The target is a bacterial STAS domain-containing protein.

Target sequence: MQQGEAGRLQVVGDLSFQTVPQVWADSEAVFQKVPQLEIDLRDVSRSDSAGLALLVEWMRQARRAGKVIRFYNIPRQMLAIARVSSLDQILPLARD

Starting nanobody, numbered sequentially along the chain: AVQLQASGGGFVQPGGSLRLSCAASGFTFSSNGMGWFRQAPGKEREFVSYIISNGDTTYYADSVKGRFTISRDNSKNTVYLQMNSLRAEDTATYYCAKSKGSSNFFLLNPDAYWGQGTQVTVSS

A model of the two together, with the target as the first chain:
């Protein structure tokens, strides 16, 4: 198994309409290389509905590819946005 | 192999300034975003700032906004952090990191990607 090669990935700072397209593009090559995806959100300081939509799209892509994805350490503000849309019940959230 | 060497730390009094440098090699520097992170003893690693690959967009953690300035020189494969108005809570080991693309997507494996860092100590 090659799980150790990718490590845990992190998005930092701004995860919003302004940044999501580039974060998505940057993630494509990484998603192809690993059987499991761990994305840490602890240092996201600004987010909006586009940020949440990205998490959903990553989950959909992982599911289509037969890969496991987990989102670690979602900040309280971002979790509050997810809860308004009931995405907290759907997204594979974790904390360590 | 990717190498990131942070330097420029030291002892400074509150209100002082320091400039950190991070020399990069082993990848096409101008194609990657770069960031600064820090870790104080007994605390989790903390995001400080990032700059996208072409330098046009920067972002700062709220705790340092207005006091720290990130910049890069793609001709020298170097990213910088100018730290002004330093406070005791800025005391930490500072690490540079390369993104997985042009912006703010980073690996969190510190031993493989973070190097030794540079110590900043702010004390009266």
């Amino acid at each position: 198994m090659q799980q150790g090669e990718a490590g845990r990935l992190q998005v930092v700072g701004d995860l919003s309409f302004q940044t999501v397209p580039q974060v998505w593009a940057d993630s494509e090559a990484v998603f192809q290389k690993v059987p499991q995806l761990e994305i840490d959100l602890r240092d996201v300081s600004r987010s909006d509905s586009a940020g949440l939509a990205l998490l959903v799209e990553w989950m959909r892509q992982a599911r289509r590819a037969g890969k496991v994805i987990r989102f670690y350490n979602i900040p309280r503000q971002m979790l509050a946005i997810a809860r308004v849309s009931s995405l907290d019940q759907i997204l594979p959230l974790a904390r360590d | 192999a990717v190498q990131l060497q942070a330097s420029g730390g030291g002892f400074v009094q509150p209100g002082g300034s320091l400039r950190l440098s991070c020399a990069a090699s082993g990848f096409t520097f101008s194609s990657n975003g770069m960031g600064w992170f820090r870790q104080a003893p007994g605390k989790e690693r903390e995001f400080v700032s990032y700059i996208i690959s072409n330098g046009d967009t920067t972002y700062y953690a709220d705790s340092v906004k207005g006091r720290f300035t990130i910049s890069r020189d793609n001709s020298k494969n170097t990213v910088y952090l100018q730290m002004n108005s330093l406070r005791a809570e800025d005391t930490a080991t500072y690490y540079c990191a390369k993104s997985k693309g042009s912006s703010n997507f980073f690996l969190l494996n510190p031993d493989a990607y973070w190097g030794q860092g540079t110590q900043v100590t702010v004390s009266s």

All structures and binding changes described here are computational predictions, not experimental observations.

## Tyr59 to Leu

Mutating the binder's Tyr59 to Leu, in CDR2, gives a predicted loss. The tyrosine lies against target loop residues Gly13 and Asp14 and hydrogen bonds to target Ser45. Leucine, shorter and without a hydroxyl, reaches only Gly13. The starting design remains the baseline.

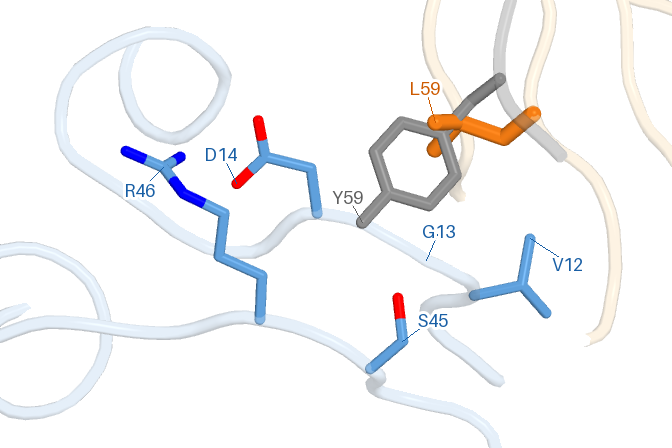
Tyr59 to Leu near target Gly13, Asp14 and Ser45, with the old side chain gray, the new one orange and target residues blue. In every panel, a dashed line is a polar contact in that particular model; the discussion ignores those that don't recur across predictions.

## Ser102 to Ala

Ser102 to Ala, in CDR3, leaves predicted binding about the same and is not kept. Alanine replaces the hydrogen bond to target Gln22 with simple packing, while the backbone bond to target Asp26 survives. The serine hydroxyl appears dispensable.

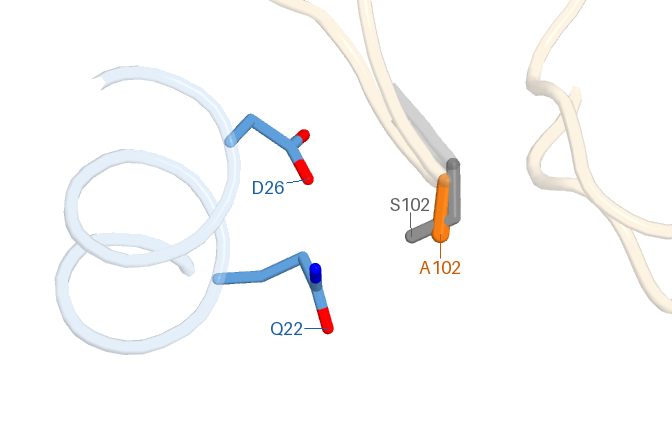
Ser102 to Ala beside target Gln22 and Asp26.

## Gly101 to Lys

The calculation strongly disfavors Gly101 to Lys. This CDR3 glycine only grazes target Asp26, and the mutant cannot be placed reliably on the target, so its contacts are unknown. The loop may need glycine's small size or its unusual backbone freedom. Gly101 stays.

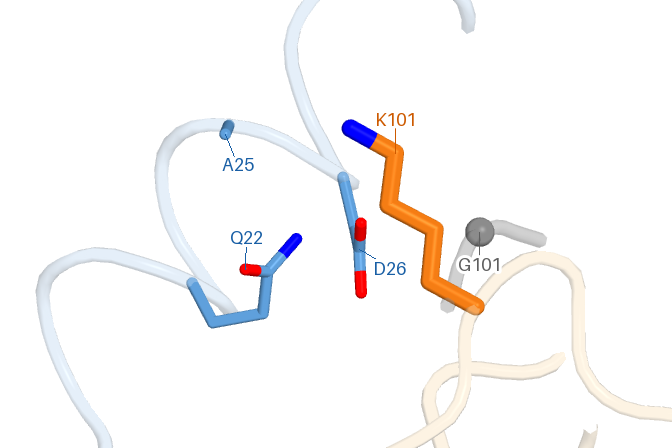
Gly101 to Lys with target Gln22, Ala25 and Asp26.

## Tyr113 to Phe

Changing Tyr113 to Phe makes no appreciable predicted difference. The tyrosine, at the end of CDR3, just brushes target Glu5, and phenylalanine has no lasting contact with the target. This fits a peripheral position, and the baseline is unchanged.

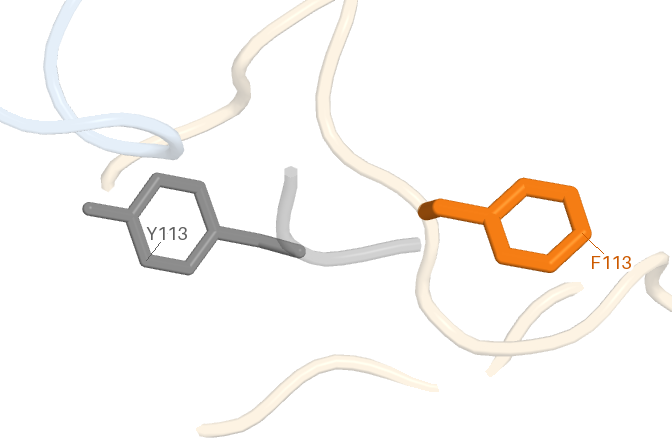
Tyr113 to Phe, with the old binder overlaid on the new pose and no target residue near enough to draw.

## Asn104 to Leu

With Asn104 to Leu, the nanobody is expected to be a weaker binder. This CDR3 asparagine pairs backbone to backbone with target Val12, and its side chain hydrogen bonds to the backbone of Val12 and Asp14. Leucine loses these bonds and rests on target Val23.

The binder also settles differently, losing the contact of its Phe37 with target Val12 and the hydrogen bonds from its Phe47 and Tyr59 to target Asp43 and Ser45. Asparagine is retained.

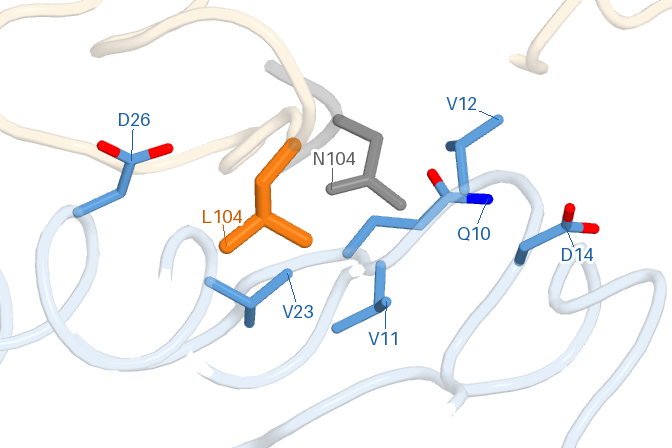
Asn104 to Leu among target Val12, Asp14 and Val23.

## Ser103 to Phe

Ser103 to Phe brings a large predicted loss and is dropped. The CDR3 serine hydrogen bonds to Asp26 on a target helix, which a phenyl ring cannot do. The ring may also be too bulky, although the modelled complex is too uncertain to show this.

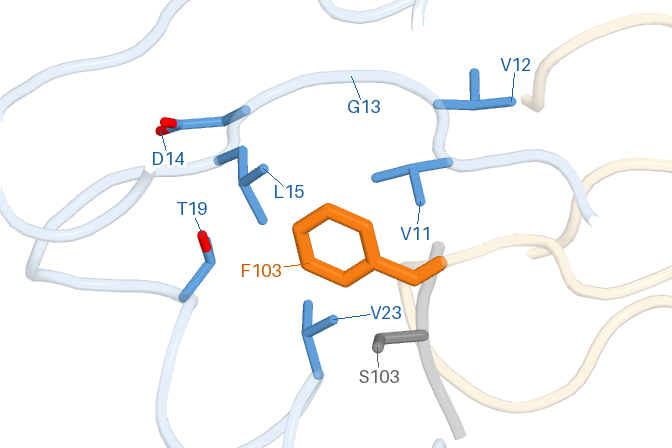
Ser103 to Phe with target Val11 through Leu15, Thr19 and Val23.

## Lys100 to Ile

Lys100 to Ile, early in CDR3, is favored by the calculation and becomes the baseline. Both side chains sit against Val30 on the target helix, so the contacts alone do not explain the gain. A compact, uncharged hydrocarbon plausibly suits valine better than a flexible, charged lysine does.

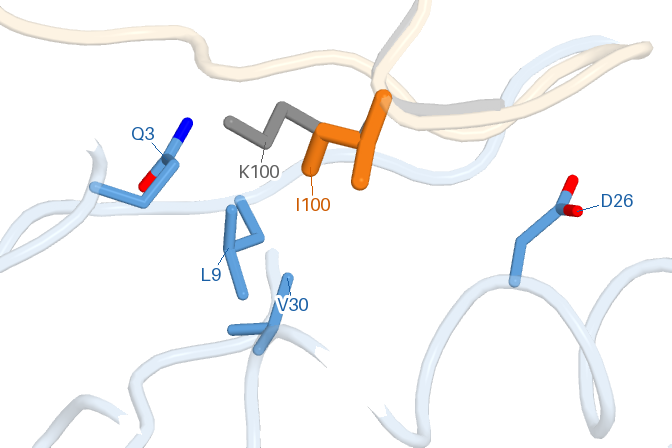
Lys100 to Ile near target Leu9, Asp26 and Val30.

## Ile100 to Asn

Taking the new Ile100 to Asn produces a predicted loss. Asparagine still meets target Val30. Elsewhere, binder Ser103 gains hydrogen bonds to target Asp26, while binder Phe47 and Phe105 lose interactions with target Asp43 and Gln10, respectively. As with lysine, a polar group seems a poorer match for this spot, so isoleucine stays.

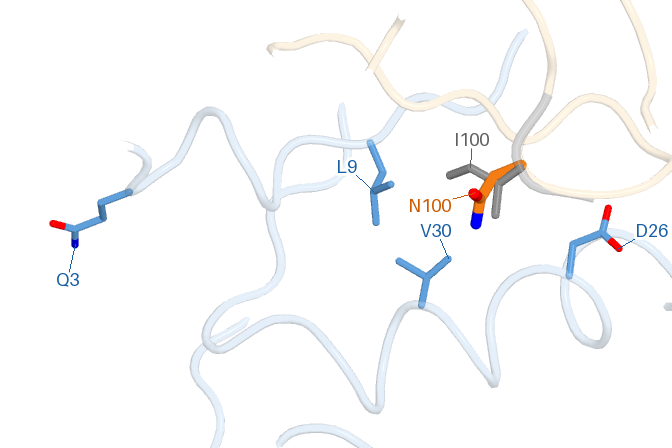
Ile100 to Asn near target Leu9, Asp26 and Val30.

## Phe105 to Leu

The Phe105 to Leu mutant is expected to be a much stronger binder. In the middle of CDR3, phenylalanine contacts the target's strand (Leu9, Gln10, Val11), its helix (Asp26, Ser27) and Trp58. Leucine keeps Leu9, Asp26 and Ser27, gives up the others and adds Val23.

Binder Ser103 now lies against target Gln22 and Val23, and binder Ile100 against Asp26, although binder Phe37, Phe47 and Tyr59 lose interactions. The smaller side chain may let CDR3 fit more closely along the helix. Leu105 joins Ile100 in the baseline.

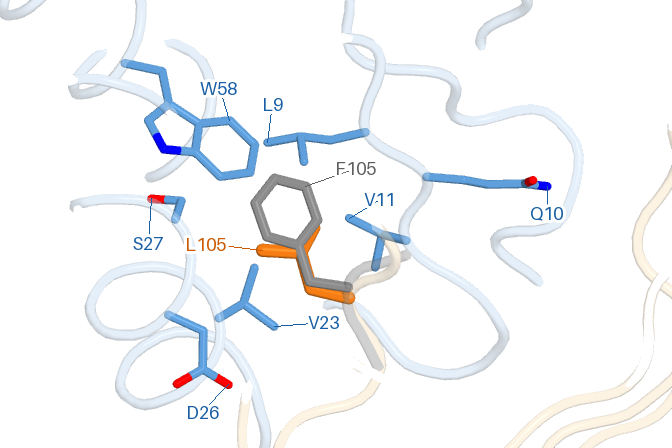
Phe105 to Leu amid target Leu9, Val23, Asp26, Ser27 and Trp58.

## Ile100 to Tyr

Ile100 to Tyr is heavily disfavored by the calculation. In the current baseline, isoleucine rests on target Asp26, whereas tyrosine rests on Val30. Binder Ser103 loses its packing with target Gln22 and Val23, and binder Leu105 also leaves Val23. The ring appears to undo the helix fit that came with Leu105, and the mutation is discarded.

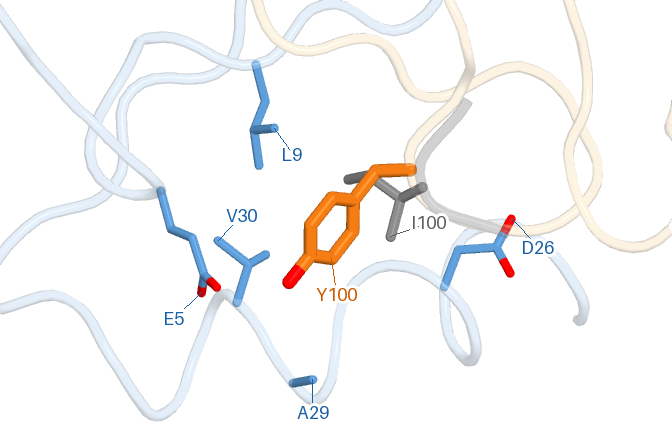
Ile100 to Tyr with target Leu9, Asp26, Ala29 and Val30.

## Ile100 to Phe

A large predicted loss follows from Ile100 to Phe. The ring contacts target Leu9 and Val30 in place of Asp26, and binder Ser103 again loses its packing on the helix, along with its backbone bond to Asp26. Since both aromatics fare poorly, bulk or shape is a likelier cause than tyrosine's hydroxyl. Isoleucine, nonpolar but smaller, remains.

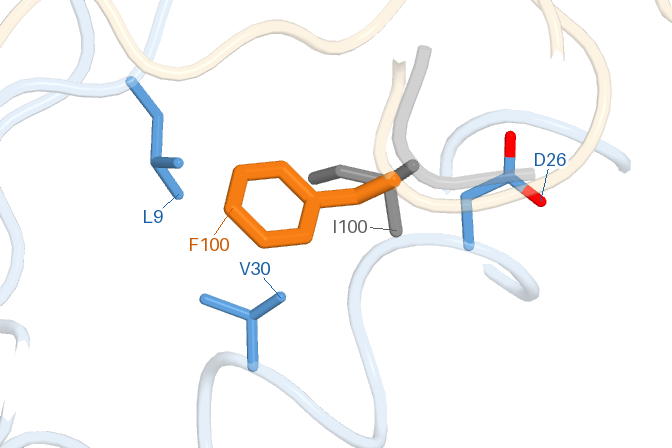
Ile100 to Phe with target Leu9, Asp26 and Val30.

## Pro110 to Asp

Pro110 to Asp, late in CDR3, yields a predicted gain. Proline makes only glancing contact with target Glu5, Ala6, Gly7 and Val34, while aspartate lies against target Met1. The neighboring binder Asn109 also reaches Met1, and exchanges its backbone pairing with target Arg8 for side-chain hydrogen bonds to the backbone of Ala6 and Arg8.

Aspartate forms no salt bridge, so the benefit may come from releasing proline's constraint on the loop. Asp110 is carried forward in the baseline.

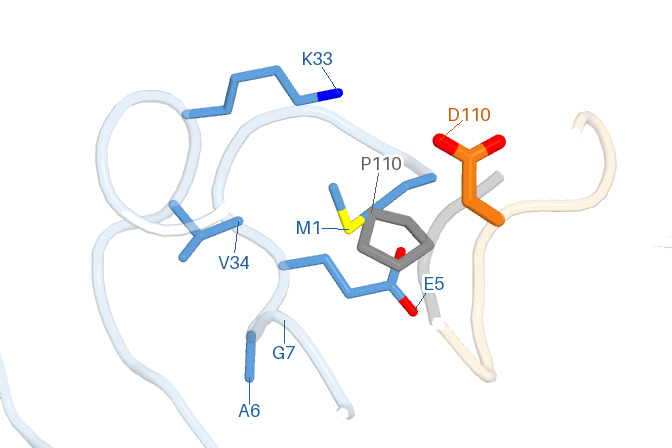
Pro110 to Asp near target Met1, Glu5, Ala6, Gly7 and Val34.

## Leu107 to Val

Leu107 to Val is roughly neutral in the calculation and is not adopted. The CDR3 leucine touches target Met1, Leu9 and Val30. Valine holds only Leu9, which binder Leu108 now contacts too. Covering Leu9 may be the main job of this side chain.

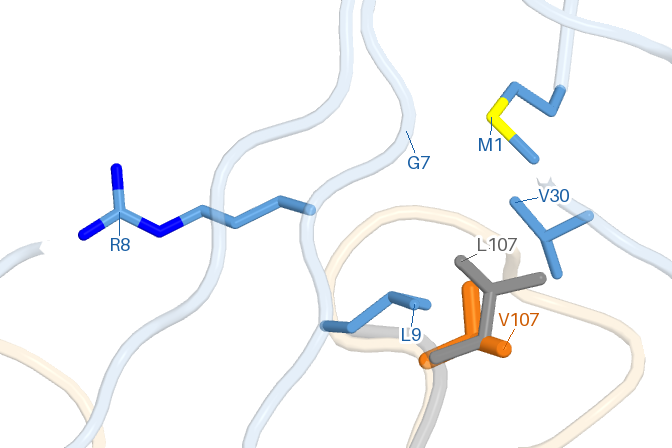
Leu107 to Val beside target Met1, Leu9 and Val30.

## Asn104 to Leu on the later baseline

Asn104 to Leu, now alongside Ile100, Leu105 and Asp110, again gives a predicted loss. This time the backbone pairing with target Val12 holds, and leucine nestles against target Val12, Thr19 and Val23. Both versions of this mutant lack the side-chain bonds to the backbone of Val12 and Asp14, suggesting that added packing cannot replace them. Asn104 stays.

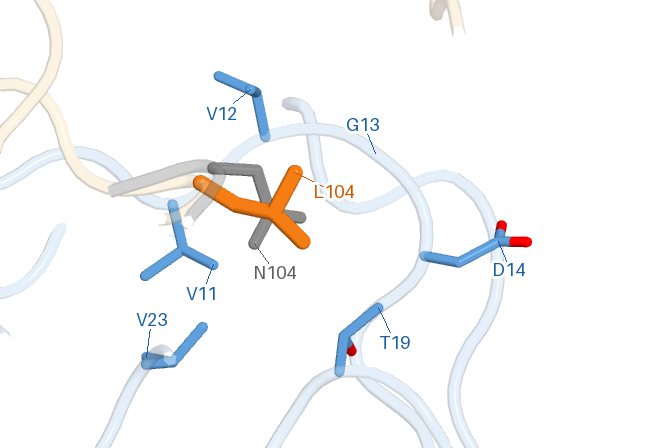
Asn104 to Leu among target Val12, Asp14, Thr19 and Val23.

## Leu107 to Gly

Cutting Leu107 to Gly is expected to make a weaker binder. Packing against target Met1, Leu9 and Val30 dwindles to faint contact with Arg8 and Leu9, and binder Leu105 and Asn109 lose touch with target Val23 and Met1. Given that valine is tolerated, the position probably needs some nonpolar bulk, and glycine may also loosen the loop. The baseline keeps leucine.

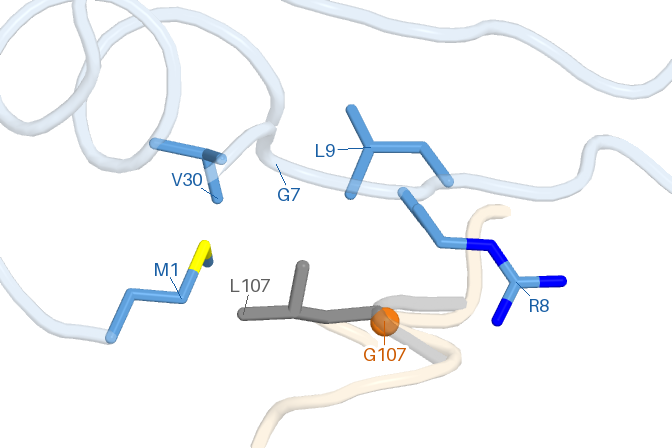
Leu107 to Gly beside target Met1, Arg8, Leu9 and Val30.

## Phe106 to Met

Phe106 to Met, in CDR3, leaves predicted binding essentially level and is not carried forward. The ring's contact with target Val12 disappears, but the backbone pairing with target Gln10 persists, and binder Gly101 gains a backbone bond to target Asp26. The main chain may matter more here than the ring.

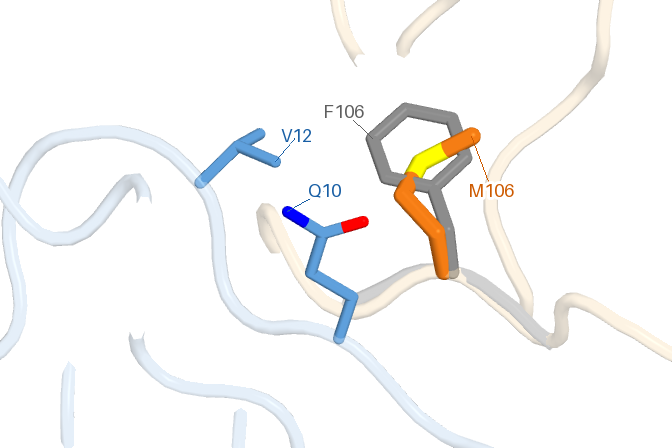
Phe106 to Met next to target Gln10 and Val12.

## The resulting design

The best design overall combines Lys100 to Ile, Phe105 to Leu and Pro110 to Asp. It is expected to be a much stronger binder than the start, and its interface is modelled with confidence.

Final sequence: AVQLQASGGGFVQPGGSLRLSCAASGFTFSSNGMGWFRQAPGKEREFVSYIISNGDTTYYADSVKGRFTISRDNSKNTVYLQMNSLRAEDTATYYCAKSIGSSNLFLLNDDAYWGQGTQVTVSS

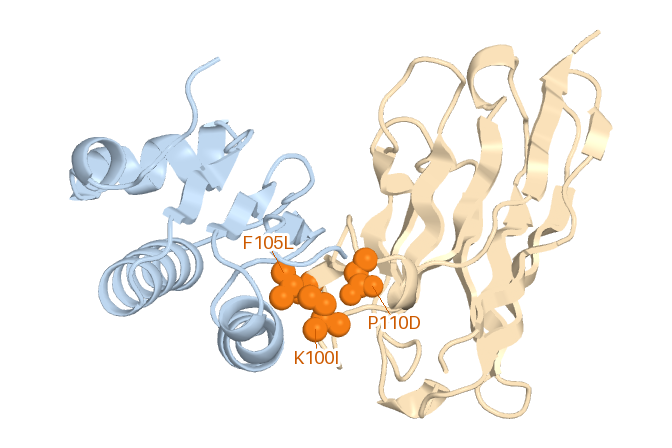
The final complex, with the target pale blue, the binder pale orange and side chains that differ from the start as orange spheres.

## What this target wants from a binder

The predictions favor a CDR3 that runs along the target's strand while fitting against its helix. Binder residues 104, 106 and 108 pair their backbones with target Val12, Gln10 and Arg8. Outside CDR3, binder Phe47 and Tyr50 cover target Val12 and binder Glu44 forms a salt bridge with target Arg42, though no mutant tests these residues.

For side chains, the calculation prefers medium-sized aliphatics at binder positions 100 (Ile), 105 (Leu) and 107 (Leu or Val). It favors the small Gly101 and Ser103, Asn104 for bonding to the target backbone, Tyr over Leu at 59, and Asp over Pro at 110. Ala102, Met106 and Phe113 are each tolerated.

The predictions argue against aromatics at 100, 103 and 105, Lys or Asn at 100, Lys at 101, Leu at 104 and Gly at 107. Near the target helix, a close fit appears to count for more than a large side chain.